The surface this nanobody covers is mostly helical, with charged and polar side chains scattered among a few hydrophobic ones. It belongs to a DUF465 domain-containing protein from an Acidobacteriota bacterium. All structures and binding effects here are predicted by computation, not measured in a laboratory.

Target sequence: MVPFRPGTPHQHCQADTARQGGGMATETQQLKNHLLQTDHGFRQLVEQHQELDTRLQVLAHQNYLSEMEQTEEVTLKKQKLQLKDQIQGILRRHRDPQTA

Starting binder: QVQLVESGGGLVQAGASLRLSCAASGSFFGLIILPKGWYRQAPGKQRELVAAIDTVLDEINYADSVKGRFTISRDRAKNMVYLQMNSLKPEDTAVYYCNFEILRRGRFQDSWGQGTQVTVSS

Here is the predicted structure of the unmutated complex.
Amino acid sequence: MVPFRPGTPHQHCQADTARQGGGMATETQQLKNHLLQTDHGFRQLVEQHQELDTRLQVLAHQNYLSEMEQTEEVTLKKQKLQLKDQIQGILRRHRDPQTA
Amino acid sequence: QVQLVESGGGLVQAGASLRLSCAASGSFFGLIILPKGWYRQAPGKQRELVAAIDTVLDEINYADSVKGRFTISRDRAKNMVYLQMNSLKPEDTAVYYCNFEILRRGRFQDSWGQGTQVTVSS
Repeated sequence: MVPFRPGTPHQHCQADTARQGGGMATETQQLKNHLLQTDHGFRQLVEQHQELDTRLQVLAHQNYLSEMEQTEEVTLKKQKLQLKDQIQGILRRHRDPQTA
Repeated sequence: QVQLVESGGGLVQAGASLRLSCAASGSFFGLIILPKGWYRQAPGKQRELVAAIDTVLDEINYADSVKGRFTISRDRAKNMVYLQMNSLKPEDTAVYYCNFEILRRGRFQDSWGQGTQVTVSS
């Protein structure tokens, strides 16, 4: 039960200081956790990313990769990167829309 | 089910180092395993976050009291998380717990280890 200082209107200095305090969970981490609980599409992206990572771990532990396995490894790494880009894009848009 | 096992605690003198390990064990089929970090609870105090890791975002954060002394890391292939604790102080004395979040098809569970005692004498 770590108290967060929510963004409710208060005395000016206290709210700003609490937000800049570098808490244990970043605003982005809190948003990610919220979307994992509430957004099925976001959860699917994270699940898919983890599934690819697990498959890549299996390949990484082998001493030899066949040509088919080498091709699979490259394909999975590209797909994993695409999923990570999608996850990060969703988080950026939700955190601060149009912050370019 | 997934269980977390902490190890590496002990009694050391101030200034010493310890390395804590947290291993996730059990059935991993169909799970998303999200390491979250390390917490500690000193006698008479509330549990506090020590070091947080986010493996989806590639982010690491530390409590102010341990910045520069503690380092969190992981081994992805073994589902292990580590806490390197350097320059230990008596105020670091606590039971240290690792925390993972486990996702299974829409189910979100916090998983905690049983804890490992760290005692730092002056």

Each step alters the parent sequence, the best binder so far. Nanobody residues are numbered sequentially, and CDR1 to CDR3 are its binding loops.

## Step 1: position 54

Q: Would changing the binder's aspartate 54 to proline strengthen its grip?

A: No, the predicted grip is far weaker. In CDR2, Asp54 lies against target Gln29 and forms a salt bridge with Lys32. The variant cannot be placed reliably, perhaps because proline removes the charge and constrains the backbone.

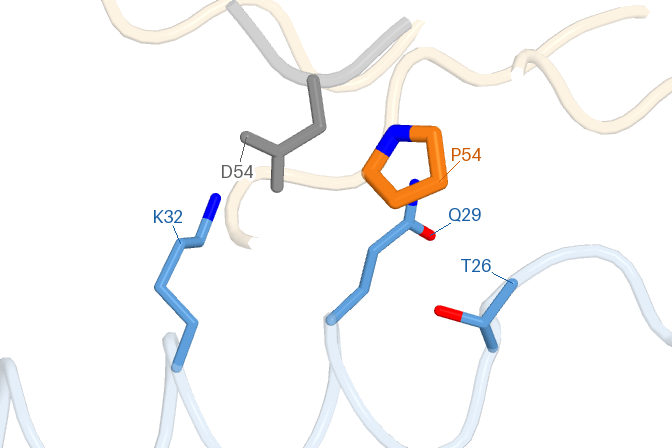
Aspartate 54 to proline, laid onto the parent's pose near target Thr26, Gln29 and Lys32, with the old side chain gray, the new one orange and target residues blue. In every panel, a dashed line is a polar contact in that particular model; the description keeps to bonds found in a majority of the models.

## Step 2: position 103

Q: What consequence does changing leucine 103 to tyrosine have?

A: Predicted binding becomes weaker. Leu103 in CDR3 makes a hydrophobic contact with target Leu36. Tyrosine yields no dependable pose, so a larger, more polar ring may fit poorly here.

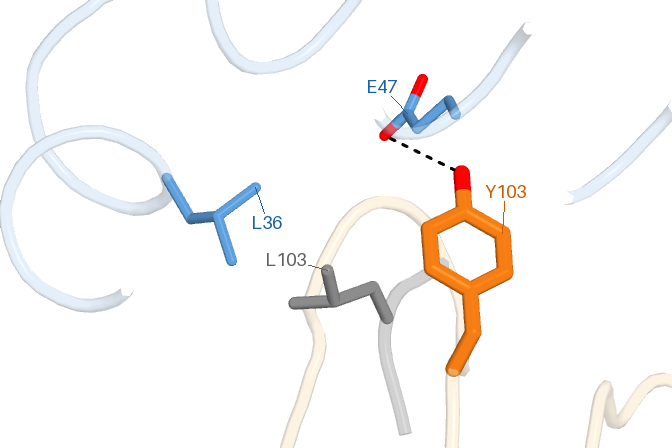
Leucine 103 to tyrosine, with target Leu36 and Glu47.

## Step 3: positions 59, 101 and 108

Q: Does a variant changing glutamate 59 to threonine, glutamate 101 to valine and phenylalanine 108 to asparagine outperform the parent sequence?

A: No, it is predicted to underperform. Glu59 in CDR2 hydrogen-bonds to target Thr26 and Gln29. In CDR3, Glu101 grazes target Asn33 and Phe108 rests on Gln37. The variant's pose is uncertain, and no single replacement can be blamed.

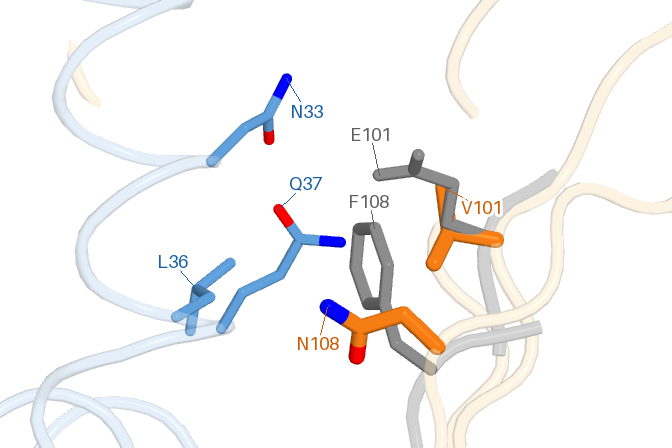
Phenylalanine 108 to asparagine and glutamate 101 to valine, laid onto the parent's pose near target Asn33, Leu36 and Gln37.

## Step 4: position 108

Q: Gain, loss or no change from phenylalanine 108 to valine?

A: A predicted gain, and Val108 enters the parent sequence. It keeps the contact with target Gln37 and adds Leu36, suggesting that a compact hydrophobic group sits better here. As the binder shifts, its Leu34 meets target Gln50 and its Gly106 backbone hydrogen-bonds to Arg43, while its Ile32 leaves Val46 and its Leu103 leaves Leu36.

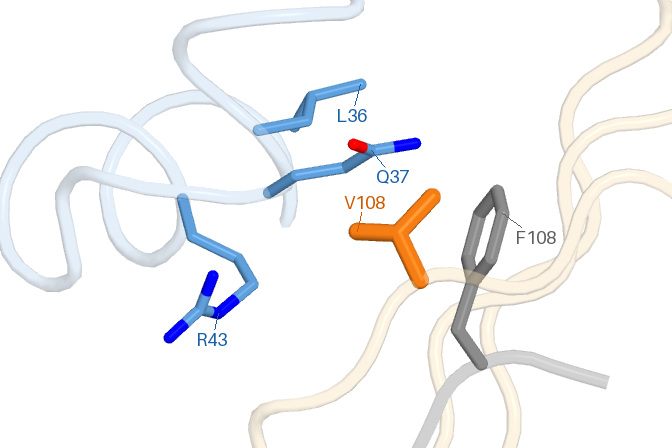
Phenylalanine 108 to valine, with target Leu36, Gln37 and Arg43.

## Step 5: positions 32, 33 and 56

Q: Would changing isoleucine 32 to threonine, isoleucine 33 to histidine and valine 56 to tyrosine tighten the grip?

A: No, the modelled grip weakens. In a different pose, Tyr56 in CDR2 retains valine's contacts with target Lys32 and Ile87 and adds Val46, His49 and a backbone hydrogen bond with Gln88. In CDR1, however, Thr32 loses isoleucine's hold on target Glu47 and Gln50, and position 33 remains marginal. That lost packing may outweigh the additions.

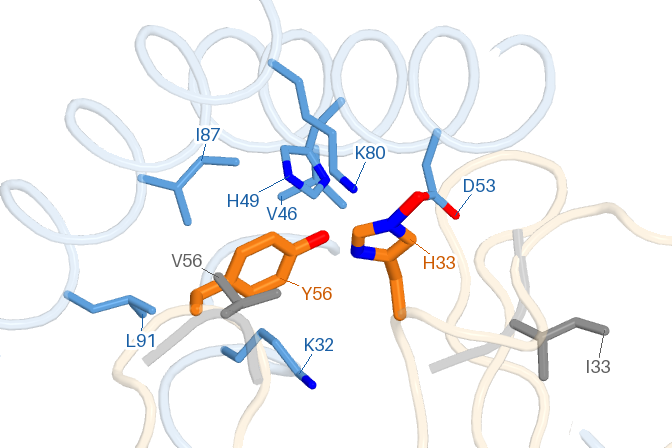
Valine 56 to tyrosine and isoleucine 33 to histidine, with the old binder laid onto the new pose near target Lys32, His49, Asp53 and Ile87.

## Step 6: positions 32, 33 and 106

Q: What follows from changing isoleucine 32 to leucine, isoleucine 33 to glycine and glycine 106 to serine?

A: Predicted binding becomes weaker, with no trustworthy pose. Ile32's packing against target Glu47 and Gln50 and Gly106's backbone bond to Arg43 are both at stake. Moving glycines may also alter loop shape, but the effects cannot be separated.

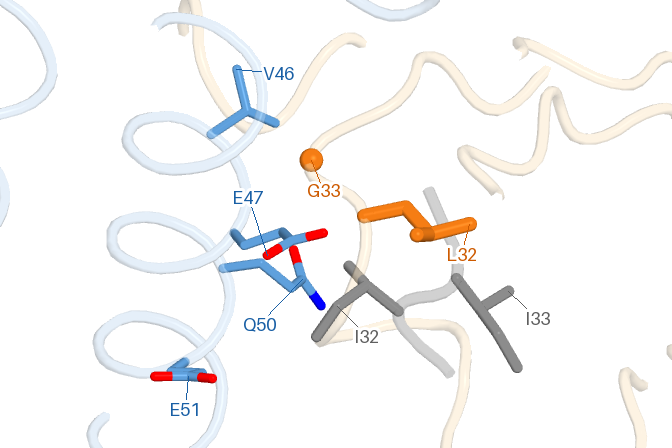
Isoleucine 32 to leucine and isoleucine 33 to glycine, laid onto the parent's pose near target Val46, Glu47, Gln50 and Glu51.

## Step 7: position 58

Q: Does the aspartate 58 to asparagine variant outperform the parent sequence?

A: No, it is predicted to do far worse. Asp58 in CDR2 forms a salt bridge with target Lys84. Asparagine is similar in size but neutral and leaves the pose unresolved, which points to the charge as important.

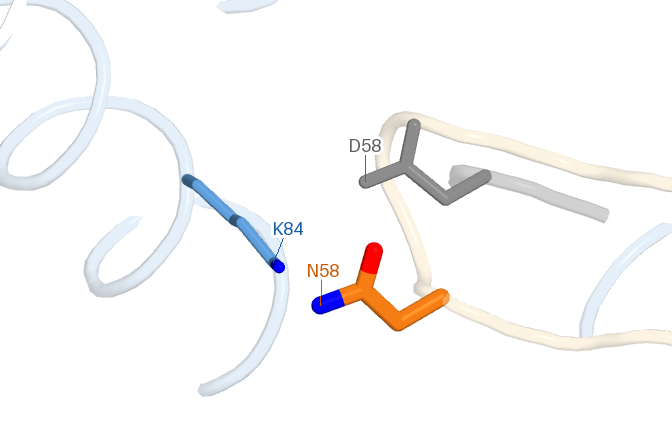
Aspartate 58 to asparagine, with target Lys84.

## Step 8: position 101

Q: Gain, loss or no change from glutamate 101 to tyrosine?

A: Essentially no predicted change, so Glu101 stays. Where glutamate only brushes target Asn33, tyrosine hydrogen-bonds to it and lies against both it and Leu36. The binder also shifts, but the added contacts bring no clear benefit.

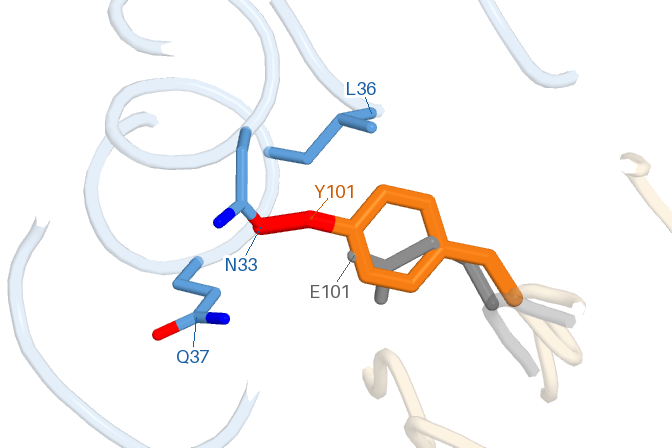
Glutamate 101 to tyrosine, with target Asn33, Leu36 and Gln37.

## Step 9: position 35

Q: Would changing proline 35 to valine strengthen the grip?

A: Yes, predicted binding is far stronger, and Val35 is kept. Proline makes no lasting target contact, and valine only skims Gln29 and Lys32, so the benefit may come from letting CDR1 settle differently. Binder Leu34 moves from target Gln50 to Leu36, Asp54 gains a hydrogen bond to Gln29, and Leu57 trades Gln29 and Lys32 for Gln88.

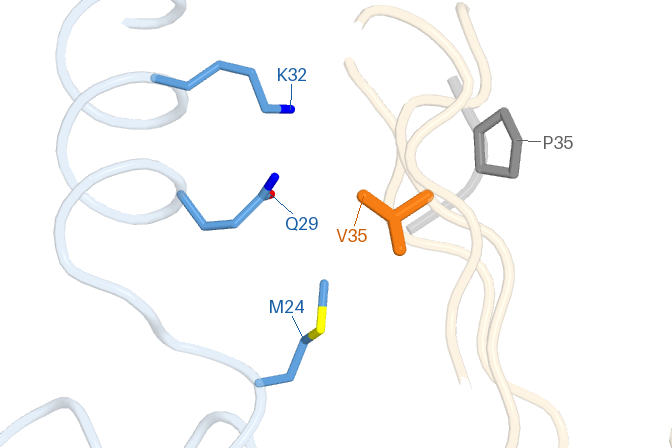
Proline 35 to valine, with target Met24, Gln29 and Lys32.

## Step 10: position 101

Q: What consequence does changing glutamate 101 to proline have?

A: Predicted binding becomes weaker. In the current parent sequence, Glu101 hydrogen-bonds to target Asn33. Proline's side chain cannot, and it meets target Arg19 instead. The shifted binder also loses Leu34's contact with target Leu36 and Asp54's bond to Gln29, which may add to the cost.

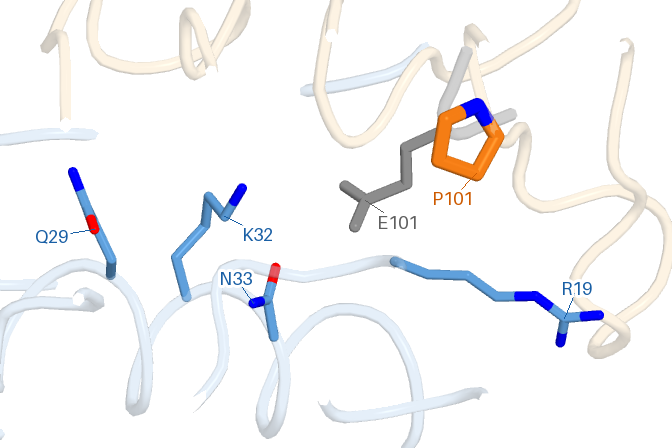
Glutamate 101 to proline, with target Arg19, Gln29, Lys32 and Asn33.

## Step 11: positions 32, 58 and 101

Q: Does a variant changing isoleucine 32 to tyrosine, aspartate 58 to glutamate and glutamate 101 to asparagine outperform the parent sequence?

A: Yes, it is predicted to outperform, and all three are carried forward. Tyr32 keeps the packing on target Glu47 and Gln50 and extends to Glu51, adding a hydrogen bond. The longer Glu58 pairs with target Lys80 as well as Lys84, although it nears the like-charged Asp53. Asn101 preserves the bond to target Asn33. No replacement can claim the credit alone.

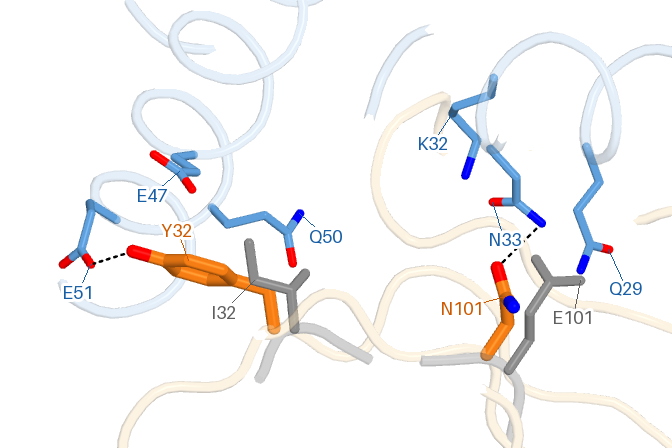
Isoleucine 32 to tyrosine and glutamate 101 to asparagine, with target Asn33, Glu47, Gln50 and Glu51 among the residues drawn.

## Step 12: positions 32, 34 and 106

Q: Gain, loss or no change from tyrosine 32 to lysine, leucine 34 to tyrosine and glycine 106 to glutamate?

A: A large predicted loss. The replacements remove the ring lying along target Glu47, Gln50 and Glu51, enlarge the residue against Leu36, and put a charge where glycine skirts Arg43. Lysine and glutamate might seem to complement nearby target charges, yet no convincing pose emerges.

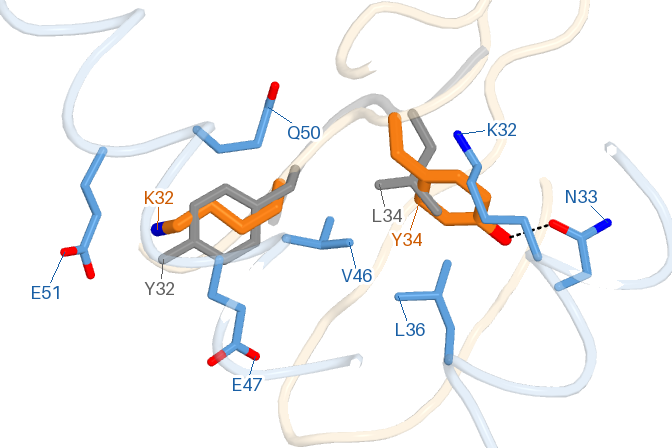
Tyrosine 32 to lysine and leucine 34 to tyrosine, with target Leu36, Glu47, Gln50 and Glu51 among the residues drawn.

## Step 13: positions 32, 35 and 107

Q: Would changing tyrosine 32 to methionine, valine 35 to isoleucine and arginine 107 to alanine improve the grip?

A: No, the computed grip is much weaker. Met32 covers target Val46, Glu47 and Gln50 but gives up the hydrogen bond to Glu51. Ile35 still meets target Gln29, and position 107 still scarcely reaches Gln37. The shift also separates binder Glu58 from target Lys84 and Val108 from Leu36, so the cost is probably spread out.

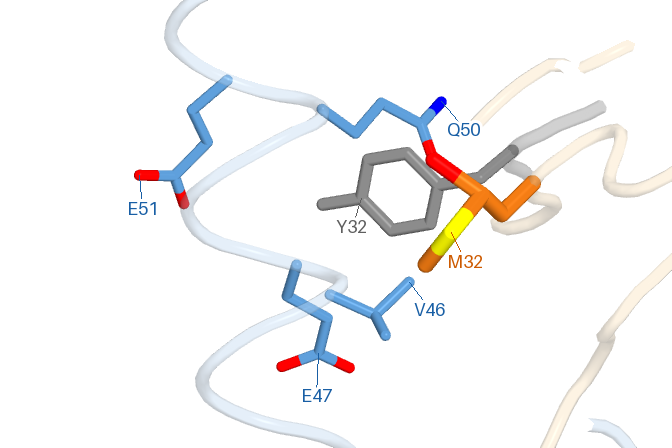
Tyrosine 32 to methionine, with target Val46, Glu47, Gln50 and Glu51.

## Step 14: position 57

Q: What consequence does changing leucine 57 to tryptophan have?

A: Predicted binding becomes far weaker. Leu57 in CDR2 rests on target Gln88 and Leu91. Tryptophan also reaches Lys32, Lys84 and Ile87 and makes hydrogen bonds, but binder Val56 loses target Gln50 and Ile87, and Val35 loses Gln29. The bulky ring seems to displace its neighbors.

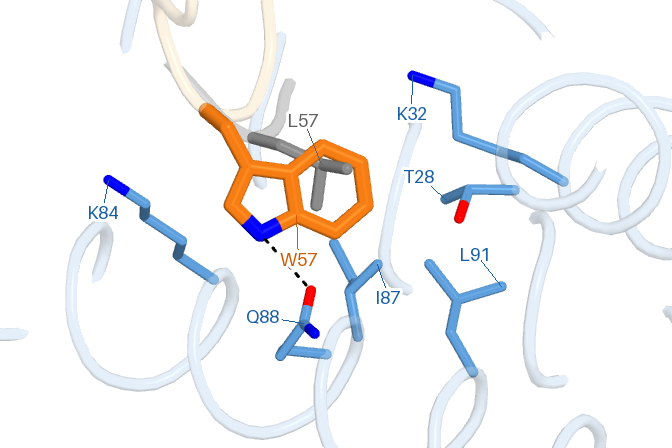
Leucine 57 to tryptophan, with target Thr28, Lys32, Lys84, Ile87, Gln88 and Leu91.

## Step 15: position 110

Q: Does the aspartate 110 to valine variant outperform the parent sequence?

A: No, it is predicted to fall far behind. Asp110 in CDR3 only grazes target Pro6 and valine makes no stable contact, which hardly explains the drop. Aspartate may support the loop's shape, since binder Asn101 loses target Asn33, Trp112 loses Pro6 and Asn61 loses Thr26.

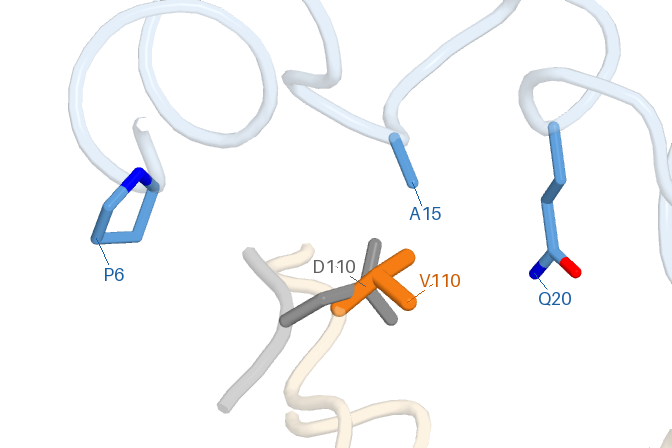
Aspartate 110 to valine, with target Pro6, Ala15 and Gln20.

## Step 16: position 55

Q: Gain, loss or no change from threonine 55 to phenylalanine?

A: No appreciable predicted change, so Thr55 stays. Either side chain at this CDR2 position makes only glancing contact with target His49 and Gln50. Contacts gained and lost elsewhere appear to balance.

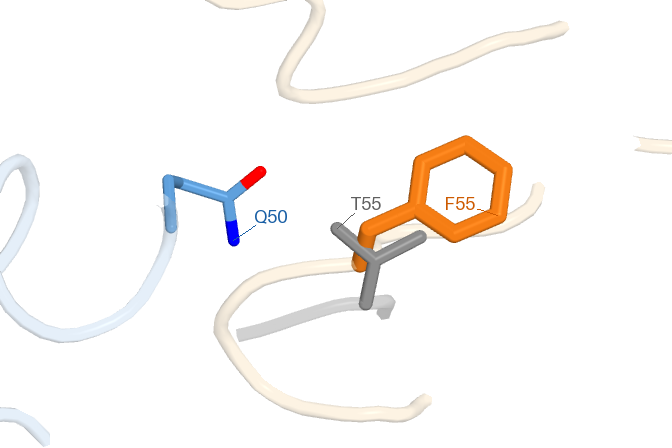
Threonine 55 to phenylalanine, with target Gln50.

## Step 17: position 54

Q: Would changing aspartate 54 to asparagine strengthen the grip?

A: No, the predicted grip is far weaker, and the pose is uncertain. Asparagine keeps roughly the same shape but cannot form the salt bridge with target Lys32. Together with the proline result, this suggests that the negative charge matters.

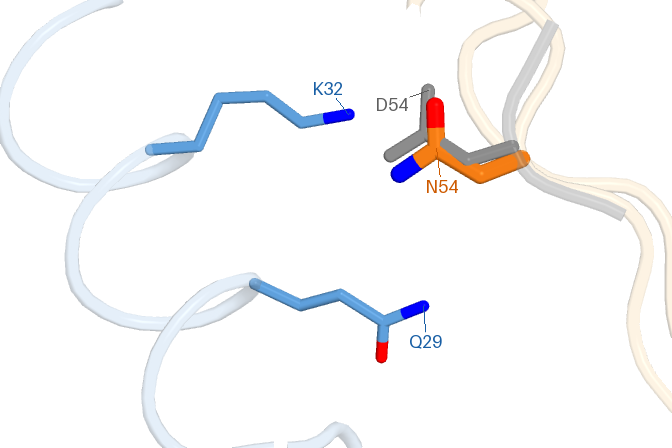
Aspartate 54 to asparagine, with target Gln29 and Lys32.

## What this target wants

The best design comes from step 11 and carries Tyr32, Val35, Glu58, Asn101 and Val108. It is predicted to bind far better than the starting binder, with a confidently modelled interface.

Final binder: QVQLVESGGGLVQAGASLRLSCAASGSFFGLYILVKGWYRQAPGKQRELVAAIDTVLEEINYADSVKGRFTISRDRAKNMVYLQMNSLKPEDTAVYYCNFNILRRGRVQDSWGQGTQVTVSS

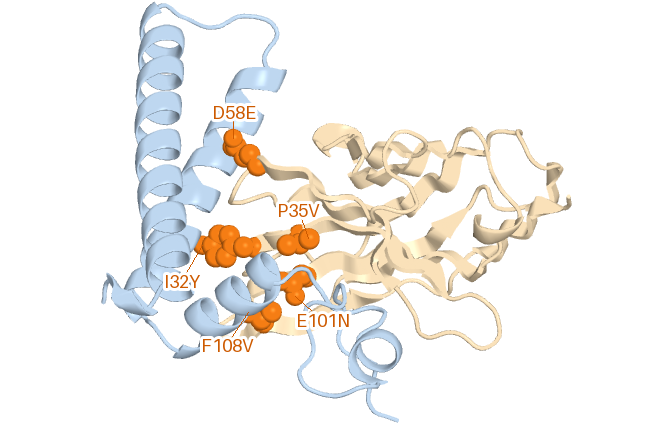
The final complex, with the target pale blue, the binder pale orange and side chains that differ from the start as orange spheres.

The predictions favor acidic binder residues facing the target's lysines: Asp54 opposite Lys32, and an acid at 58 opposite Lys84, with glutamate also reaching Lys80. Framework Arg76 supplies the reverse pairing with target Asp53, though no step tests it.

They also favor modest hydrophobic side chains: binder Leu34, Leu103 and Val108 around target Leu36, Val56 against Ile87, and Leu57 against Gln88 and Leu91. Valine is strongly preferred to proline at binder position 35. Tyr32 along the target's Glu47 to Glu51 stretch and Asn101 bonded to target Asn33 suit their polar surroundings, although they are tested only in combination.

The changes to avoid, by these predictions, are neutralizing binder positions 54 or 58, putting proline at 101, swapping Asp110 for valine, and placing tryptophan at 57 or tyrosine at 103. Extra contacts at one position are a poor guide when the rest of the interface has to move to make room.